# Side-chain changes in a minibinder against a Nicotiana ribonuclease H-like protein

The starting design is a 63-residue minibinder that sits against the strands of its target, the 14.7 kDa ribonuclease H-like protein from Nicotiana. All structures and binding changes described here are computed predictions, not experimental observations.

Target sequence, possibly a single domain: MEQFTPPLKVTKVLWEMPPQGWIKVNCDGASRGNPGRSSIGYTLRDDEGNINYACGMLIHETTNNEAEALAIVEELKYCEAKGFAQVILQTDSLLLNNAIEGIWAVSWVIAEYVDEIAKAMSRIHVKLSHIMREGNCRPSSESST

Starting design: PPLLVFEHDFTSEKEVSIMFEIVRLLAGIPESERERVIDEQLEILKKEGDYQAYNAVLRAKNQ

The two are predicted to dock like this:
Amino acid sequence: MEQFTPPLKVTKVLWEMPPQGWIKVNCDGASRGNPGRSSIGYTLRDDEGNINYACGMLIHETTNNEAEALAIVEELKYCEAKGFAQVILQTDSLLLNNAIEGIWAVSWVIAEYVDEIAKAMSRIHVKLSHIMREGNCRPSSESST
Amino acid sequence: PPLLVFEHDFTSEKEVSIMFEIVRLLAGIPESERERVIDEQLEILKKEGDYQAYNAVLRAKNQ
């Protein structure tokens, strides 16, 4: 059965500029089927609102949570390599926000990513910010228990 | 490690948004279908006269 591919949707994003001297990073990870075909992406913006860098990656099959964690690892590696000392990290993952803050226990796989992130944050002044999921309408497999 | 990386020095929010939509679209389909789907998107954008988006998609295809 042949399916017609729908047109791409370009989402207009209202973006708040970062404070002077800060780089603001918006990141996202996605998995089809969770686990399944996965991708990550991130965008860096400077304090004048200019796009400094953007990266999108097709990655191996994994889960939404792992993809989102990998997105954070990759963007912080980029920030460190470029010498950005002050970073606002935006994520739409409540699980990762709370795992990085030490509020939630996570699986050992996610814990490995969180440790990597914490090491990067010891070398970069990172402010973590959780935002609403506007580009990813699928909720993660979170438990409210 | 990543299997395939798309990156570009983008100058606009629209170009970045299009790149992310392409990456998400391609991740959701078999590799054998990716070129066909990209070509369909290019045709749609050309018909709409959205040449900024068309050029962004074309650059991503050629990486």

The binder's strand pairs with the target through backbone hydrogen bonds, from L3 and L4 to target L58 and from F6 to target G56. Binder V5 rests on target M57, and binder E7 hydrogen-bonds to target Y53. From the binder's first helix, V16, M19, F20, V23 and L26 cover a largely nonpolar surface that includes target I51, A54, C55, G56 and L58. Binder E13 and R24 form salt bridges with target R45 and D28, respectively, while binder R34 lies near the like-charged target R37.

Candidate 1. Once R36K is introduced, the binder is predicted to bind about as tightly as before. Position 36 is on its second helix, where neither arginine nor lysine keeps a steady contact with the target, and the swap preserves the positive charge. The starting design remains the working design.

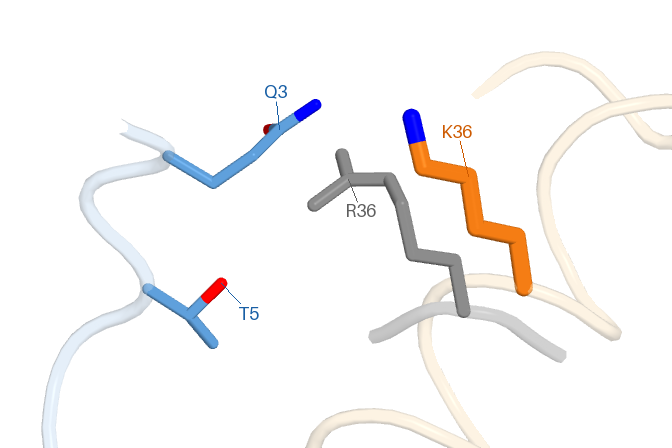
R36K is shown with target Q3 and T5, with the old side chain in gray, the new one in orange and target residues in blue. Dashes in these pictures mark polar contacts in a single prediction; the text counts only contacts that most of the models share.

Candidate 2. Scoring H8Y suggests better binding to the target. On the binder's strand, H8 only grazes target A54, whereas Y8 makes a backbone hydrogen bond with it and extends the strand pairing. That bond uses no side-chain atoms, so any help from the tyrosine ring is probably indirect. H8Y joins the working design.

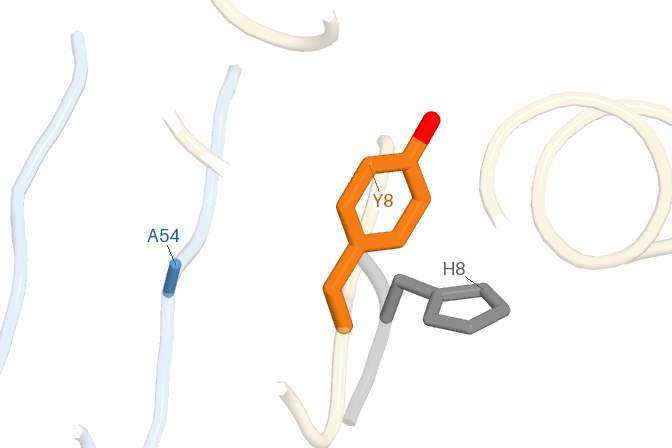
H8Y is shown with target A54.

Candidate 3. Carrying M19V, the modeled complex appears less stable than that of the working design. M19 reaches from the first helix to target A54 and C55, and with valine the binder cannot be placed reliably. A shorter, branched side chain may fail to span that gap, and it also suits a helix less well. M19 stays.

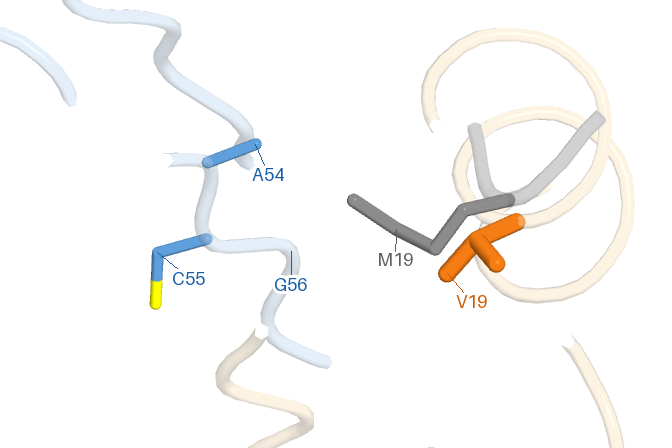
M19V is shown with target A54, C55 and G56.

Candidate 4. The model suggests that V23S, versus the working design, loosens binding. V23, on the first helix, lies over target G56, while the serine variant has no well-defined position on the target. Glycine leaves room for a neighbor's nonpolar side chain, and small, polar serine probably fills that room poorly. The change is dropped.

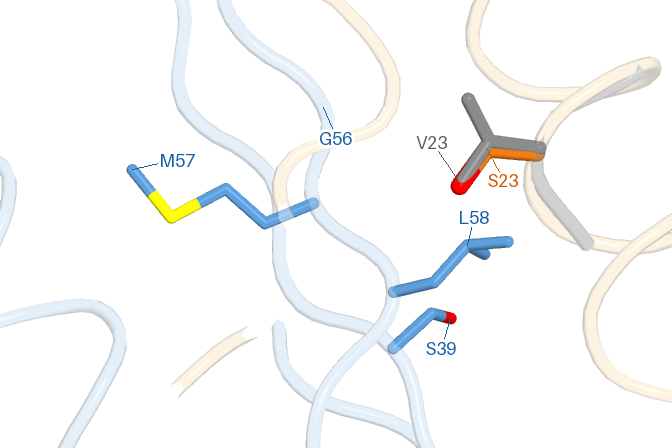
V23S is laid onto the earlier design's pose, with target S39, G56, M57 and L58.

Candidate 5. When E13A is applied, binding is expected to weaken. E13, early in the first helix, forms a salt bridge with target R45 and leans on target I51. Alanine has neither the charge nor the reach, which may be why the binder's placement becomes uncertain. E13 is retained.

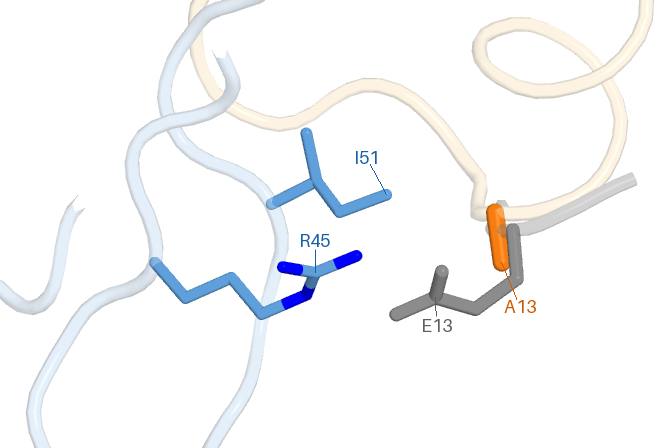
E13A is overlaid on the earlier pose, with target R45 and I51.

Candidate 6. Once L26N is introduced, predicted binding becomes much weaker. L26, late in the first helix, only brushes target L58 in the working design, yet with asparagine no dependable bound arrangement emerges. So light a contact does not explain so large a loss; leucine may also support the binder's own helix. L26 stays.

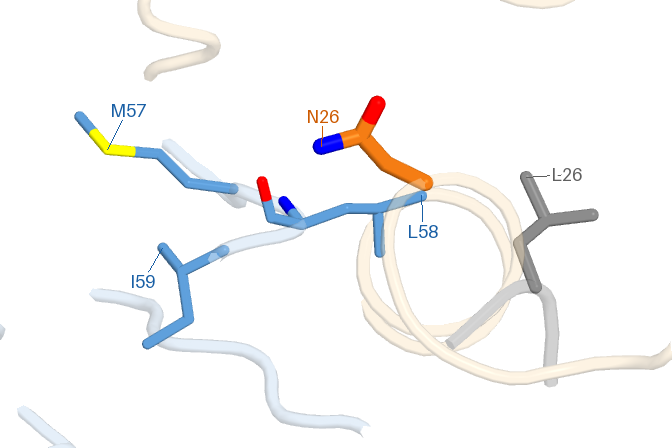
L26N is overlaid on the earlier pose, with target M57, L58 and I59.

Candidate 7. Scoring E13L suggests poorer binding to the target. Leucine could in principle replace glutamate's nonpolar contact with target I51, but it cannot form the salt bridge with target R45, and the model does not settle on a placement. Nonpolar bulk seems a poor substitute for charge here. The working design is unchanged.

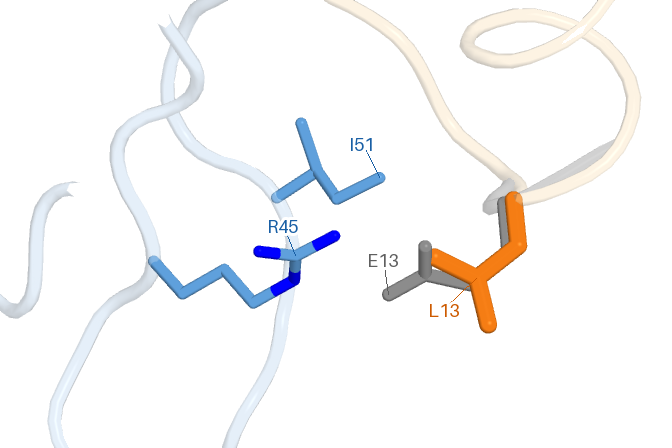
E13L is laid onto the earlier pose, with target R45 and I51.

Candidate 8. Carrying E13V, the computed complex appears less stable than the working design's. Glutamate's contacts with target R45 and I51 again give way to an uncertain arrangement. Alanine, leucine and valine differ in shape but all lack a carboxylate, which points to the lost salt bridge as the shared cause. E13 stays.

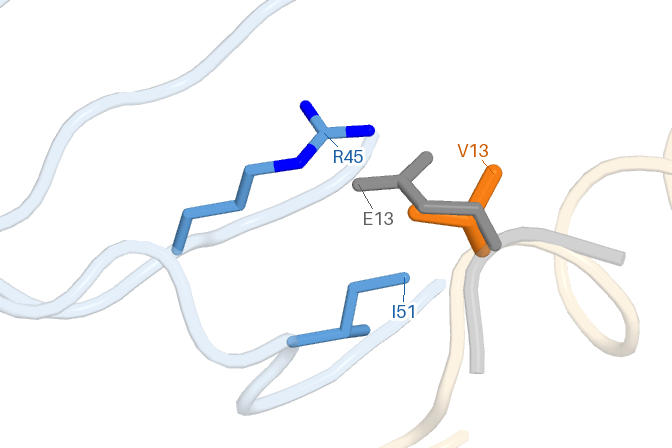
E13V is superimposed on the earlier pose, with target R45 and I51.

Candidate 9. The model suggests that F6N loosens binding relative to the working design. F6 ties the binder's strand to target G56 through the backbone. Asparagine has the same backbone groups, yet this variant cannot be positioned with confidence, so the phenyl ring may help hold the strand in place. F6 is retained.

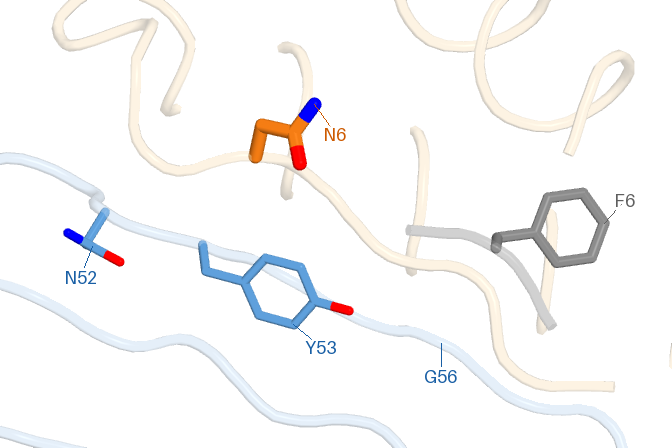
F6N is overlaid on the earlier pose, with target N52, Y53 and G56.

Candidate 10. When P30K is applied, binding is predicted to strengthen greatly. This binder loop position only skims target R37, as either proline or lysine, so the local contact does not explain the gain. Elsewhere, binder V5 gains a backbone bond to target G56 and contact with L58, and binder F6 meets target A54. Binder L3 leaves target I59, and binder L4 loses its backbone bond and packing with target L58. Removing proline's rigid ring may let the binder settle differently. P30K is carried forward.

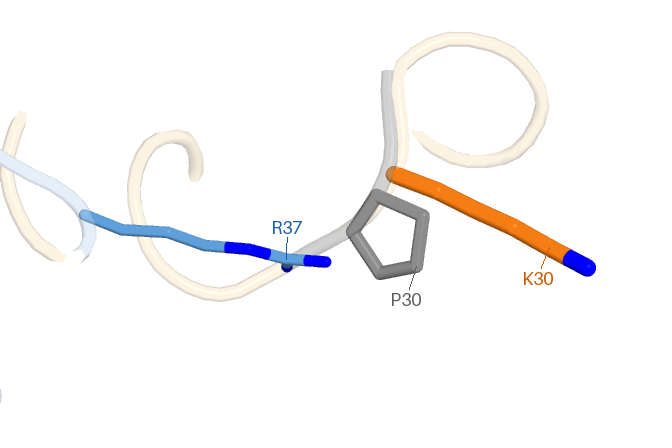
P30K is shown with target R37.

Candidate 11. Once F6H is introduced, the design becomes a much weaker binder in the model. In the current working design, F6 lies against target A54, C55 and G56 and keeps its backbone bond to G56. With histidine, the binding geometry is unresolved. A smaller, more polar ring apparently cannot stand in for phenylalanine, and the change is dropped.

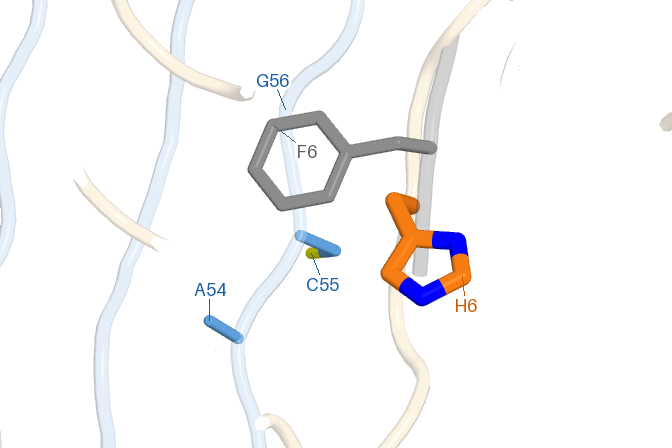
F6H is laid onto the earlier pose, with target A54, C55 and G56.

Candidate 12. Scoring V16A suggests far poorer binding. V16, on the first helix, nestles against target I51 and A54, both of which alanine hardly reaches. The binder shifts, and its F20 picks up contacts with target Y42 and T43. These seem not to make up for the close nonpolar fit of valine's two methyl groups. V16 stays.

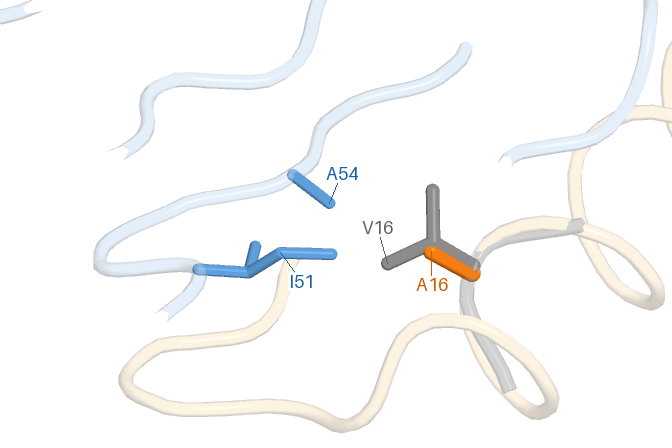
V16A is shown with target I51 and A54, with the old binder laid onto the new pose.

Candidate 13. Carrying D50Y, the modeled complex appears more stable than the working design's. Neither residue at this binder loop position holds a lasting contact with the target, so no direct interaction explains the gain. The strand contacts that changed with P30K revert: binder L3 regains target I59, and binder L4 regains its backbone bond and packing with target L58. Binder V5 gives up target G56 and L58, and binder F6 leaves target A54. D50Y joins H8Y and P30K in the working design.

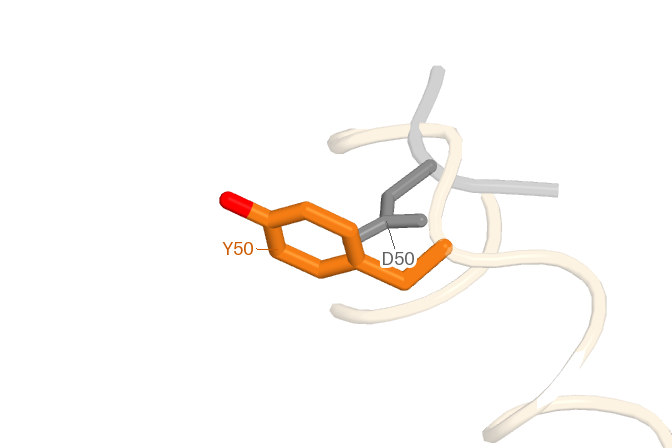
D50Y is shown with the old binder laid onto the new pose and no target residue close enough to draw.

Candidate 14. The modeled complex suggests that F6E, versus the working design, loosens binding. Phenylalanine lies on target G56 and bonds to its backbone, whereas glutamate hydrogen-bonds to target Y53 and rests against Y53 and C55. The strand appears to slip, as binder V5 and E7 gain backbone bonds to target G56 and A54, and binder L4 loses its bond to target L58 while meeting M57. Binder P2 and L3 leave target M57 and I59, respectively. The new polar contact apparently does not repay these losses, and F6 stays.

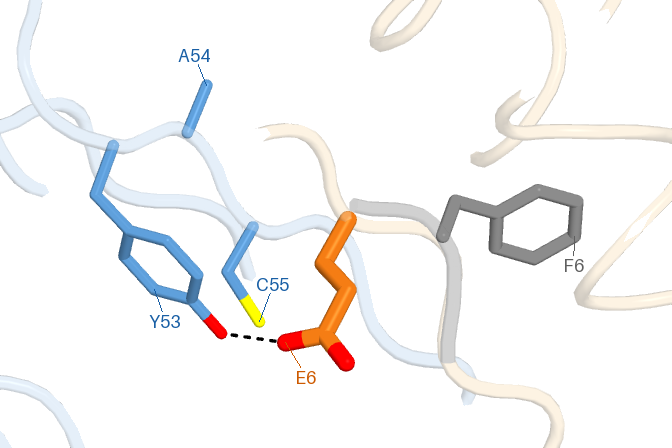
F6E is shown with target Y53, A54 and C55, with the old binder laid onto the new pose.

Candidate 15. When Y8H is applied, predicted binding stays about the same. Histidine now makes the same backbone bond to target A54 as tyrosine does. With P30K and D50Y present, this end of the strand seems not to need tyrosine in order to pair, so the value of a change can depend on the rest of the sequence. The working design keeps Y8.

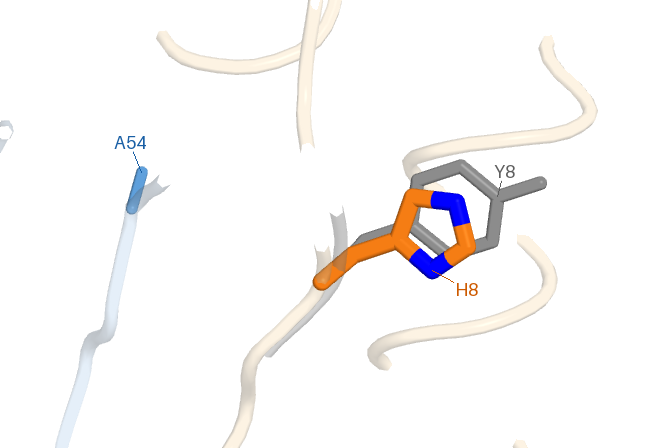
Y8H is shown with target A54.

Candidate 16. Once F6R is introduced, the binder is expected to bind more weakly. Arginine lies against target Y53 and C55, replacing phenylalanine's contacts with target G56. Binder V5 takes over the backbone bond to G56, binder L4 moves from target L58 to C55 and M57, and binder L3 leaves target I59. Opposite charges give a similar slip, which suggests that the problem is the loss of a large nonpolar side chain. The change is dropped.

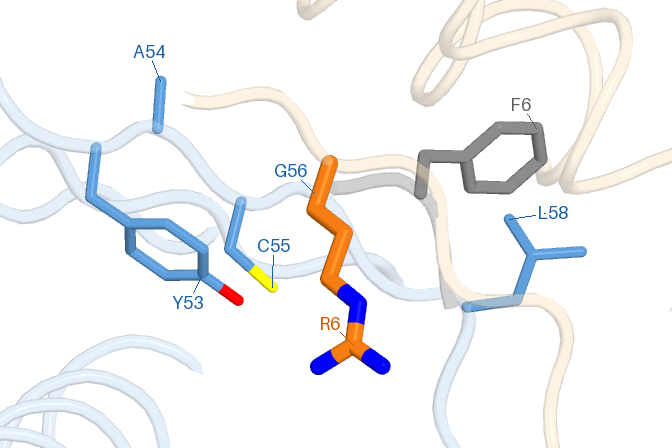
F6R is shown with target Y53, A54, C55, G56 and L58.

The best design overall is candidate 13, which carries H8Y, P30K and D50Y. It is predicted to bind far better than the starting design, and its interface is modeled with confidence.

Final design: PPLLVFEYDFTSEKEVSIMFEIVRLLAGIKESERERVIDEQLEILKKEGYYQAYNAVLRAKNQ

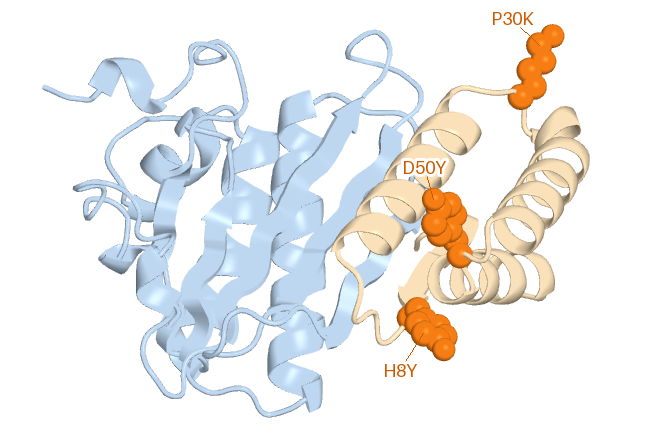
The final complex is shown with the target in pale blue, the binder in pale orange and the side chains changed by H8Y, P30K and D50Y as orange spheres.

Against this target, the predictions favor a binder strand that pairs with the backbone of target A54, G56 and L58, alongside a helix that covers the adjoining nonpolar surface. On the strand, they prefer phenylalanine at position 6 to every polar or charged replacement tried, while position 8 accepts tyrosine or histidine in the final design. In the binder's loops, they favor lysine over proline at 30 and tyrosine over aspartate at 50, although direct contacts explain neither preference.

On the helix, the predictions favor negatively charged E13 facing target R45, followed by nonpolar side chains with enough reach: V16 against target I51 and A54, M19 against target A54 and C55, V23 over target G56 and L26 beside target L58. They argue against removing the charge at 13, shortening the side chains at 16 or 19, and placing polar residues at 6, 23 or 26.